The target is a bacterial response regulator receiver domain-containing protein.

Target sequence: MHILFVDDLPDTRDVFRLAFGIQGHQTSLASNGREAVEAVREAAFDAIIIDVEMPEMNGFDAVTHIRGLEHGIKVPIIMFTAYGDNEAQEKSTAAGADLLLHKPILPQELLLRIEQLST

Starting antibody Fv, with heavy (HC) and light (LC) chains each numbered sequentially: VH: EVQLLESGGGLVQPGGSLRLSCAASGFTFSNYPMSWVRQAPGKGLEWVSSISIEEDATYYADSVKGRFTISRDNSKNTLYLQMNSLRAEDTAVYYCARITILGGGGQFGLDVWGQGTTVTVSS VL: QAVLTQPASLSASPGASASLTCTLRSGISVGKYAIYWYQQKPGSPPQYLLRYSSDSDKQQGSGVPSRFSGSKDASANAGILLISGLQSEDEADYYCMIEDKLDFVFGGGTKLTVL

Structure prediction before any mutation:
Amino acid sequence: MHILFVDDLPDTRDVFRLAFGIQGHQTSLASNGREAVEAVREAAFDAIIIDVEMPEMNGFDAVTHIRGLEHGIKVPIIMFTAYGDNEAQEKSTAAGADLLLHKPILPQELLLRIEQLST
Amino acid sequence: EVQLLESGGGLVQPGGSLRLSCAASGFTFSNYPMSWVRQAPGKGLEWVSSISIEEDATYYADSVKGRFTISRDNSKNTLYLQMNSLRAEDTAVYYCARITILGGGGQFGLDVWGQGTTVTVSS
Amino acid sequence: QAVLTQPASLSASPGASASLTCTLRSGISVGKYAIYWYQQKPGSPPQYLLRYSSDSDKQQGSGVPSRFSGSKDASANAGILLISGLQSEDEADYYCMIEDKLDFVFGGGTKLTVL
């Protein structure tokens, strides 16, 4: 799979890219919502994993925009957050994400969830 | 209040052209894909065309493909439908509709409709 | 063959229930699609009623009474709109719709008469 992984923390991006790569997946990285939107504008991905809490453009706004783009209309989108309250769940659903997960989560579990959404 | 207002309908001869407009207000137009749906007199609803938020994707029903062009101007909050090579079967009320997520994932529906503008193609 | 097939008309008495069907063409599984329902009264544009994908994945339109509900009959390959406690204002045309990548397909519509 070709996965877009969006998180503002460099160490987190590096860990997930390495882990997905060991499993044979290609990973593109973005550090904020604006970069994520630009990446989707330029390429199609098999899945998007995006952090809720980011500078510039937060994850909810990014997902809302992505869902209006050609490559974003049907792509599986998983959001993840340190805070999984009812408000976050409602915003995630309204933005068009397929799933909201609570951190921490293992890369192998993320891959399983992506595979389940793709079927 | 979210509102859509169509204009530009009228009487036109077969083979003619017409441009429909849909003025949007009460929401951030540039965040929503948009659609045209038509209804011939006494008939059901027929989807015509859809457009993404940045015009990076356009979609057409087979019945209008090659003759109709959907477009948008986000700076003017306006959706357009350019209709060329019009035929009698294009006679209908044309509705502008907003596309939105109606539930999680990519479950898109048409949540807000305009009042429609009437196109009559007659010789 | 039409992608979505609806009966042309249906009649029911005030206070009764009406079950409106939307049958998908052979080769297209109702289990794979969200079924959207629209109501249209004479001289008015359509109005969104509800979407049904499953009992855990459904959505009621704003201001739509709870007596309107959706379901699926997998054996008939059909979506179903149930209207209970029928009122005279429920007399209208009803359309089902499915969506795939911003392509929309409507059924032919059912005229519901409340007698």
């Amino acid at each position: 799979m070709h996965i877009l992984f969006v998180d503002d923390l460099p160490d987190t991006r590096d860990v997930f890219r390495l882990a997905f790569g060991i499993q044979g997946h290609q990973t593109s990285l973005a550090s904020n919502g604006r970069e994520a939107v630009e990446a989707v504008r330029e390429a199609a991905f098999d899945a998007i994993i995006i952090d809720v809490e980011m500078p510039e453009m937060n994850g909810f706004d990014a997902v809302t925009h992505i869902r209006g783009l050609e490559h974003g209309i049907k792509v599986p989108i998983i959001m993840f957050t340190a805070y999984g309250d009812n408000e976050a769940q409602e915003k995630s659903t309204a933005a068009g994400a397929d799933l909201l997960l609570h951190k921490p989560i293992l890369p192998q579990e993320l891959l399983l969830r992506i595979e389940q959404l793709s079927t | 209040e979210v509102q859509l207002l169509e204009s530009g309908g009228g009487l036109v001869q077969p083979g003619g052209s017409l441009r429909l407009s849909c003025a949007a207000s009460g929401f951030t137009f540039s965040n929503y894909p948009m659609s045209w749906v038509r209804q011939a007199p006494g008939k059901g609803l027929e989807w015509v065309s859809s457009i993404s938020i940045e015009e990076d994707a356009t979609y057409y029903a087979d019945s209008v493909k090659g003759r109709f062009t959907i477009s948008r101007d986000n700076s003017k909050n306006t959706l357009y439908l350019q209709m060329n090579s019009l035929r009698a079967e294009d006679t209908a009320v044309y509705y502008c509709a907003r596309i939105t997520i109606l539930g999680g994932g990519g479950q898109f529906g048409l949540d807000v409709w305009g009042q429609g503008t009437t196109v009559t193609v007659s010789s | 063959q039409a992608v979505l097939t609806q009966p042309a008309s249906l009649s029911a008495s005030p206070g009764a229930s009406a079950s409106l069907t939307c049958t998908l063409r052979s080769g297209i599984s109702v289990g794979k699609y969200a079924i959207y329902w629209y109501q249209q009264k004479p001289g008015s544009p359509p109005q969104y009623l509800l979407r049904y994908s499953s009992d855990s994945d459904k959505q009621q339109g704003s201001g739509v009474p709870s007596r309107f509900s959706g379901s699926k009959d997998a054996s008939a390959n059909a979506g179903i709109l149930l209207i209970s406690g029928l009122q005279s204002e429920d007399e209208a045309d009803y359309y089902c719709m499915i969506e795939d990548k911003l392509d929309f397909v409507f059924g032919g519509g059912t005229k519901l008469t409340v007698l």

All the structures and binding effects that follow are computed predictions, not measurements.

## Step 1: HC Ser52Thr

Is predicted binding lost with HC Ser52Thr?

Result: No, it rises sharply. In CDR-H2, serine only grazes target Gly68, while threonine also brushes target Leu69, Glu70 and Ile73. Elsewhere, HC Gly105 gains a backbone hydrogen bond with target Gly96, and HC Asp56 stops packing against Glu70. The added methyl group may fill a small gap, though such light contacts hardly explain so large a gain. The swap carries forward.

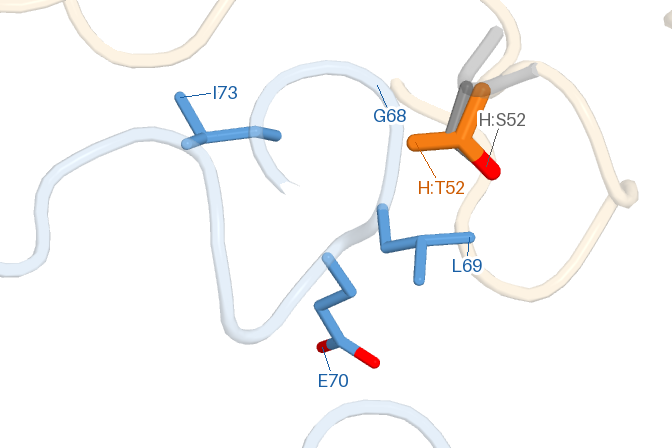
HC Ser52Thr, with the old side chain gray, the new one orange, and target Gly68, Leu69, Glu70 and Ile73 blue. These views use one predicted model apiece and draw its polar contacts as dashes; the description keeps to bonds found in a majority of the models.

## Step 2: HC Ala57Gly

Is HC Ala57Gly bad news for binding?

Result: No, good news: predicted binding improves. Alanine rests against target Glu70, which glycine scarcely reaches, but HC Thr52 and HC Asp56 now pack there instead. Removing the methyl probably lets the loop settle closer. This swap joins HC Ser52Thr in the running best.

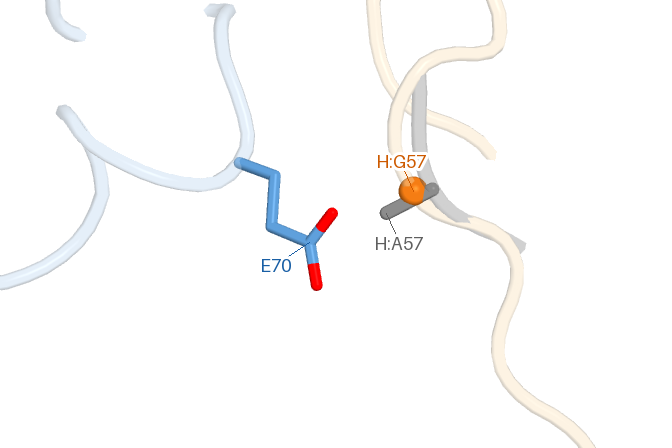
HC Ala57Gly beside target Glu70.

## Step 3: HC Ile53Leu and Gly57Ala

Does the antibody bind better with HC Ile53Leu and HC Gly57Ala?

Result: No, it is predicted to bind far worse. Leucine keeps isoleucine's contacts with target His65, Gly68 and Leu69. Alanine returns to target Glu70, and HC Thr52 loses its packing there. Undoing step 2 plausibly explains some of the drop, but leucine is not tested alone. Neither swap is kept.

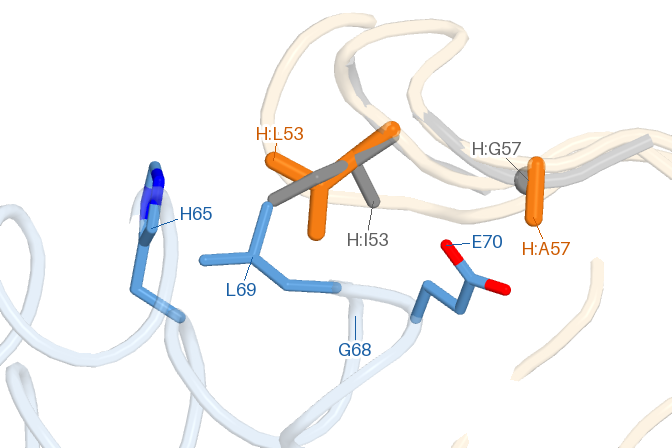
HC Ile53Leu and Gly57Ala with target His65, Gly68, Leu69 and Glu70.

## Step 4: HC Gly106Asn

Do we lose binding with HC Gly106Asn?

Result: No, predicted binding is about the same. In CDR-H3, glycine's backbone bond with target Gly96 gives way to asparagine packing against target Lys74 and bonding to its backbone. HC Gly105 loses its bonds with target Gly96 and Ala97. Gains and losses seem to cancel, and the running best keeps glycine.

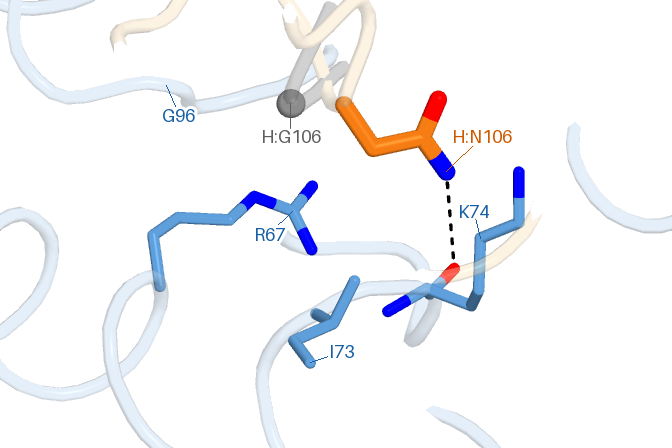
HC Gly106Asn with target Arg67, Ile73, Lys74 and Gly96.

## Step 5: HC Ile53Thr and Gly103Asn

Do HC Ile53Thr and HC Gly103Asn spell trouble?

Result: Yes, modelled binding suffers badly. The smaller, polar threonine holds target Gly68 and adds a hydrogen bond there, but gives up isoleucine's packing against His65 and Leu69. Asparagine grazes only target Thr93, where glycine also grazed Gly96, and HC Gly106 loses its bond to Gly96. Lost hydrophobic contact is a likely cause, though either swap could be responsible. Both are dropped.

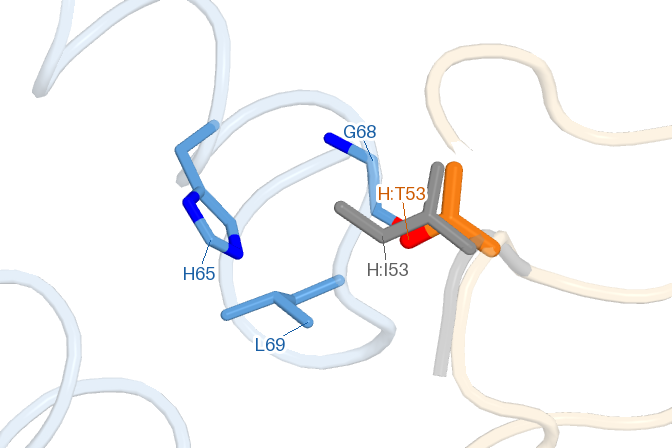
HC Ile53Thr with target His65, Gly68 and Leu69.

## Step 6: LC Lys101Gln

Is the target bound better with LC Lys101Gln?

Result: No, the prediction is far worse. The CDR-L3 lysine lies against target Ile73 and Lys74, whereas glutamine contacts target Asp11. HC Ile101 also loses target Arg67, and HC Gly106 its bond with target Gly96. These scattered changes suggest that lysine's long chain helps set the antibody's orientation. Lysine stays.

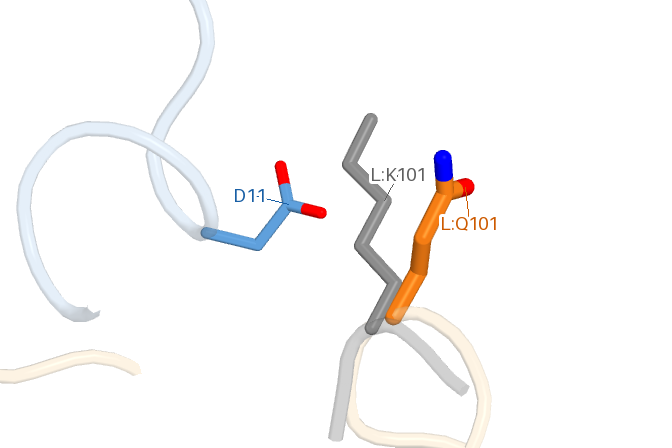
LC Lys101Gln near target Asp11, with the old binder laid onto the new pose.

## Step 7: HC Asp56Arg

Is binding lost with HC Asp56Arg?

Result: Yes, predicted binding falls steeply. Aspartate packs against target Leu69 and Glu70 and hydrogen-bonds to the Glu70 backbone, despite their like charges. A positive residue might seem a natural partner, yet this variant cannot be placed reliably on the target. Perhaps aspartate's compact fit matters more than the charge match. It is retained.

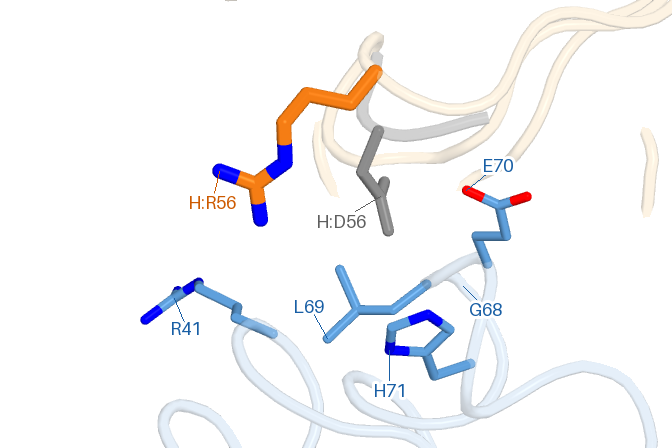
HC Asp56Arg laid onto the earlier pose, with target Arg41, Leu69, Glu70 and His71.

## Step 8: HC Glu54Asp

Is HC Glu54Asp bad news?

Result: Yes, computed binding suffers. Glutamate forms a salt bridge with target Arg41, hydrogen-bonds to His65 and packs against Arg41 and Leu69. Aspartate keeps only Leu69, and neighbouring HC Asp56 loses its hold on target Leu69 and Glu70. The charge is unchanged, so the shorter reach is the likely problem. Glutamate stays.

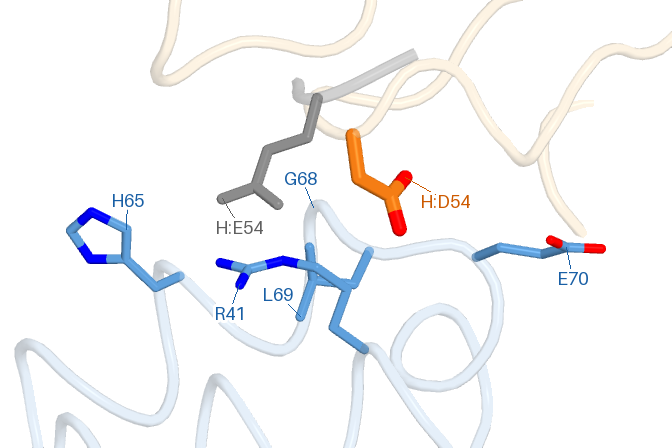
HC Glu54Asp with target Arg41, His65, Leu69 and Glu70.

## Step 9: HC Glu54Gln

Does the antibody bind better with HC Glu54Gln?

Result: No, far worse in the prediction. Glutamine still meets target Leu69, but the Arg41 salt bridge becomes a hydrogen bond, and target His65 bonds to HC Asn31 instead. HC Asp56 and HC Tyr59 lose packing against target Glu70 and Ile73, respectively. With step 8, this suggests that the position needs both length and charge. The swap is set aside.

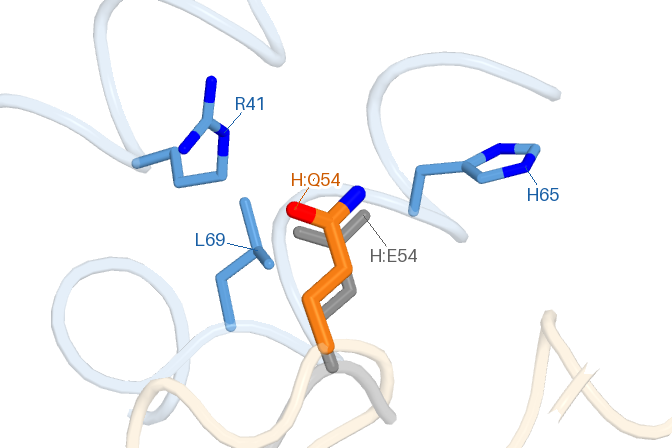
HC Glu54Gln with target Arg41, His65 and Leu69.

## Step 10: HC Phe108Ala

Does HC Phe108Ala cost us binding?

Result: Yes, predicted binding declines. The ring lies against target Arg67 and Ile73, while alanine makes no lasting contact. HC Tyr59 loses Ile73, and HC Ile101 and HC Gly105 lose target Gly96. New CDR-H3 backbone bonds to target Asp98 and Lys74 apparently cannot replace the missing bulk. The running best is unchanged.

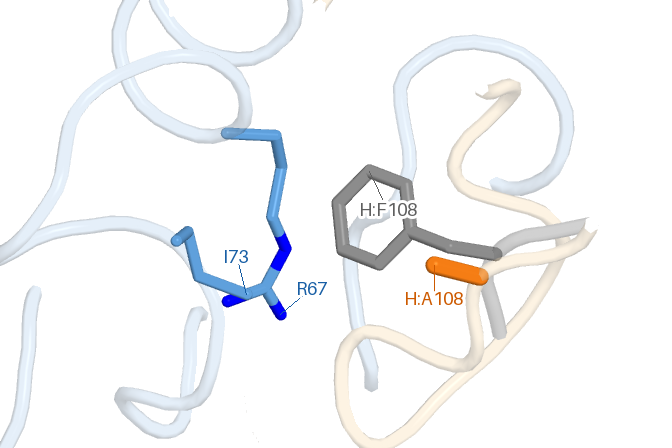
HC Phe108Ala with target Arg67 and Ile73.

## Step 11: HC Asp56Leu and Tyr59Ser

Are HC Asp56Leu and HC Tyr59Ser bad news for binding?

Result: Yes, it is expected to weaken. Leucine's side chain cannot make aspartate's hydrogen bond and only skims target Glu70. Serine loses tyrosine's contact with target Ile73. LC Lys101 also leaves Ile73, and HC Glu54 loses its bond to target His65. We cannot divide the cost between the swaps, and neither is kept.

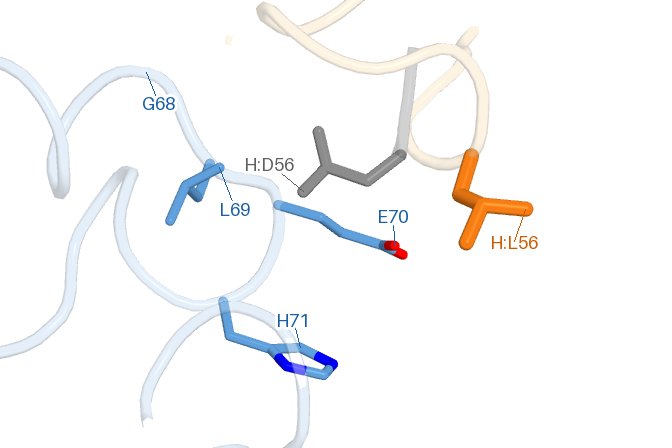
HC Asp56Leu with target Gly68, Leu69, Glu70 and His71.

## Step 12: HC Gly103Ala and Gly106Ile

Is binding better with HC Gly103Ala and HC Gly106Ile?

Result: No, it is modelled as far worse. Alanine loses glycine's faint contact with target Thr93 and Gly96. Isoleucine trades a backbone bond for packing against target Arg67 and Gly96, while HC Phe108 loses Arg67 and HC Gly105 its backbone bonds. Step 4 tolerates losing those bonds, so crowding by the branched isoleucine, or a need for HC Gly103, may matter more. Both glycines stay.

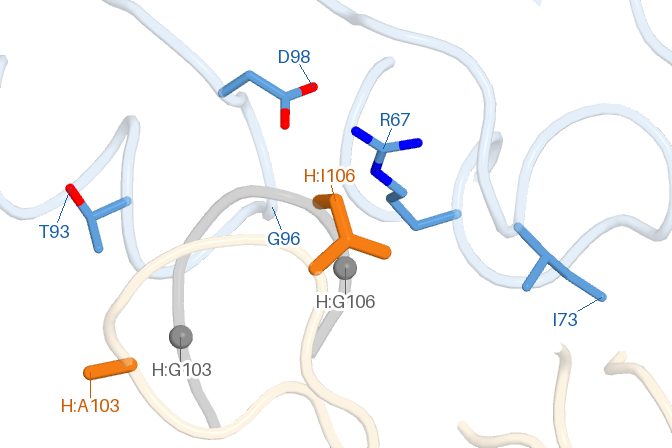
HC Gly106Ile and Gly103Ala with target Arg67, Ile73, Thr93, Gly96 and Asp98.

## Step 13: HC Thr52Asp

Is binding lost with HC Thr52Asp?

Result: Yes, the predicted loss is large. Threonine nestles against target Leu69 and Glu70. The aspartate variant has no dependable pose, so we can only infer that a negative charge fits poorly in this spot beside Glu70. Threonine remains.

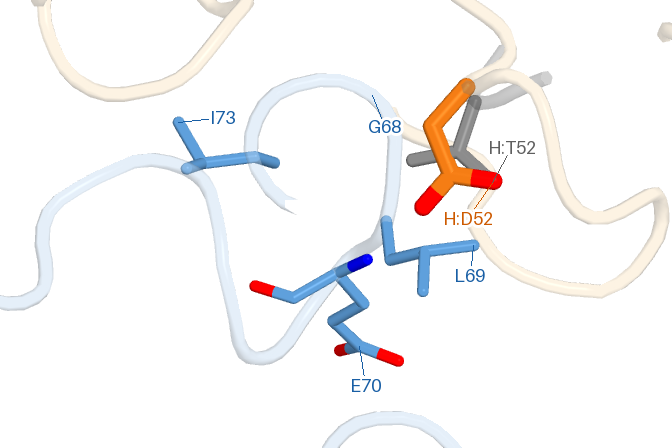
HC Thr52Asp laid onto the earlier pose, with target Gly68, Leu69, Glu70 and Ile73.

## Step 14: HC Gly105His

Does HC Gly105His spell trouble?

Result: Yes, predicted binding suffers. Glycine bonds backbone to backbone with target Gly96 and Ala97. Histidine keeps the Ala97 bond and adds packing and a hydrogen bond to target Asp98, but loses Gly96. A side chain here may disturb the close approach of the backbones. The swap is dropped.

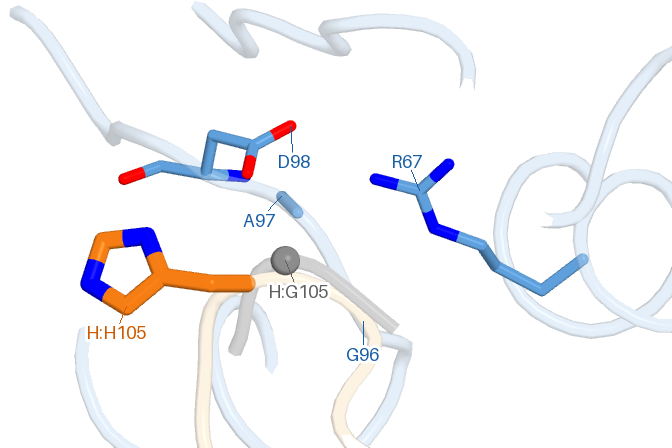
HC Gly105His with target Arg67, Gly96, Ala97 and Asp98.

## Step 15: HC Gly105Tyr

Does the antibody bind better with HC Gly105Tyr?

Result: No, computed binding is far worse. Tyrosine reaches target Asp98 and hydrogen-bonds to the target Lys74 backbone, but glycine's bonds with Gly96 and Ala97 disappear, as does the bond from HC Gly106 to Gly96. More backbone pairing is lost than with histidine, which may explain the larger drop. Glycine stays.

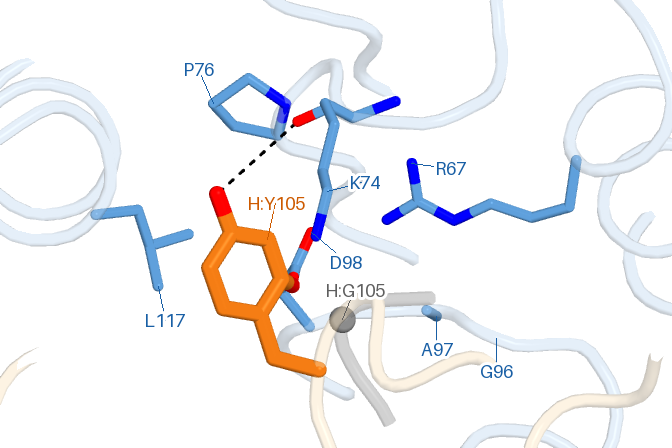
HC Gly105Tyr with target Lys74, Gly96, Ala97 and Asp98.

## Step 16: HC Gly105Val

Do we lose binding with HC Gly105Val?

Result: Yes, predicted binding drops sharply. Valine leans on target Asp98 but forfeits the same backbone bonds as tyrosine, and HC Ile101 comes away from target Gly96. Even a modest side chain is costly, suggesting that the loop relies on glycine's backbone freedom here. The running best stands.

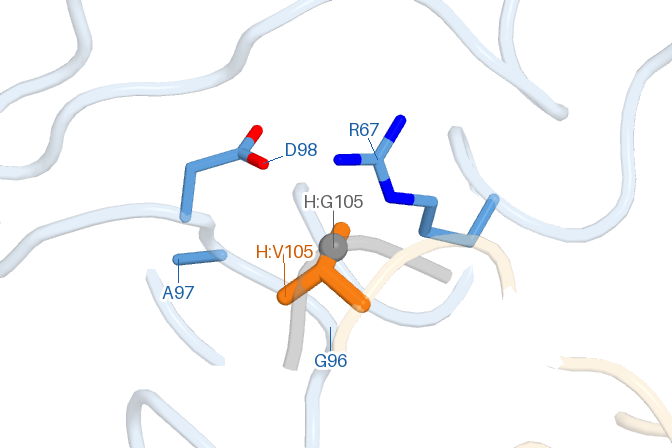
HC Gly105Val with target Arg67, Gly96, Ala97 and Asp98.

## Step 17: HC Gly104Arg and Phe108His

Are HC Gly104Arg and HC Phe108His bad news for binding?

Result: No, good news: predicted binding rises. Where glycine only brushes target Thr93, Gly96 and Ala97, arginine packs against the oppositely charged target Asp98. Histidine keeps phenylalanine's contact with target Ile73 and exchanges packing against Arg67 for a hydrogen bond to its backbone. HC Pro33 now meets target Gly68 and HC Gly106 bonds to target Lys74, although HC Gly105 and HC Gly106 lose their bonds with Gly96. Charge attraction and a polar ring could each help, but neither swap is tested alone. Both carry forward.

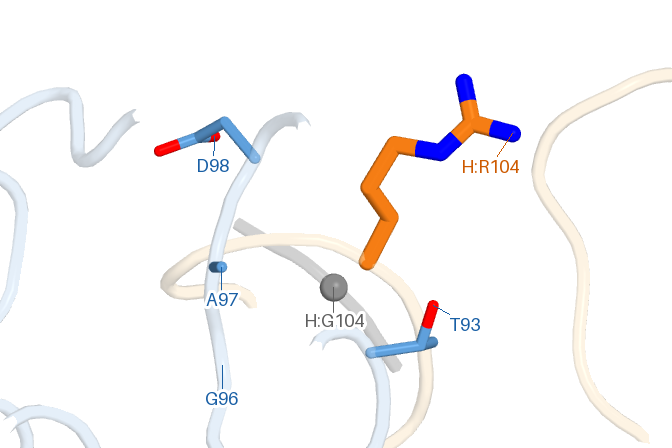
HC Gly104Arg with target Thr93, Gly96, Ala97 and Asp98.

## The best design overall

The best design combines HC Ser52Thr, Ala57Gly, Gly104Arg and Phe108His. It is predicted to bind far better than the start, with a confidently modelled interface.

Final sequence: VH: EVQLLESGGGLVQPGGSLRLSCAASGFTFSNYPMSWVRQAPGKGLEWVSSITIEEDGTYYADSVKGRFTISRDNSKNTLYLQMNSLRAEDTAVYYCARITILGRGGQHGLDVWGQGTTVTVSS VL: QAVLTQPASLSASPGASASLTCTLRSGISVGKYAIYWYQQKPGSPPQYLLRYSSDSDKQQGSGVPSRFSGSKDASANAGILLISGLQSEDEADYYCMIEDKLDFVFGGGTKLTVL

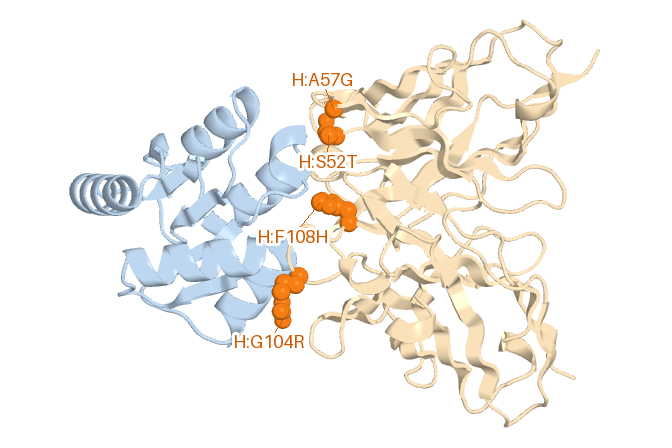
The final complex, with the target pale blue, the binder pale orange and the side chains that differ from the start as orange spheres.

## What does this target want?

Around target His65 to Ile73, the predictions favor a closely fitted CDR-H2: threonine at HC 52, hydrophobic isoleucine at HC 53, hydrogen-bonding aspartate at HC 56 and glycine at HC 57. At HC 54, they favor glutamate, with the reach and charge to meet target Arg41. HC Tyr59, LC Lys101 and LC Leu102 gather around target Ile73, while LC Glu99 pairs with target Lys74.

In CDR-H3, they favor glycine at HC 105 against the target backbone, a ring at HC 108, and arginine at HC 104 near target Asp98, at least alongside HC His108. HC 106 tolerates asparagine. The evidence for HC 53, 59, 103 and 104 comes only from paired swaps and is less certain.

The predictions argue against aspartate at HC 52, arginine at HC 56, a shortened or neutral HC 54, glutamine at LC 101, alanine at HC 108, and side chains at HC 105 that gain contact at the expense of backbone pairing.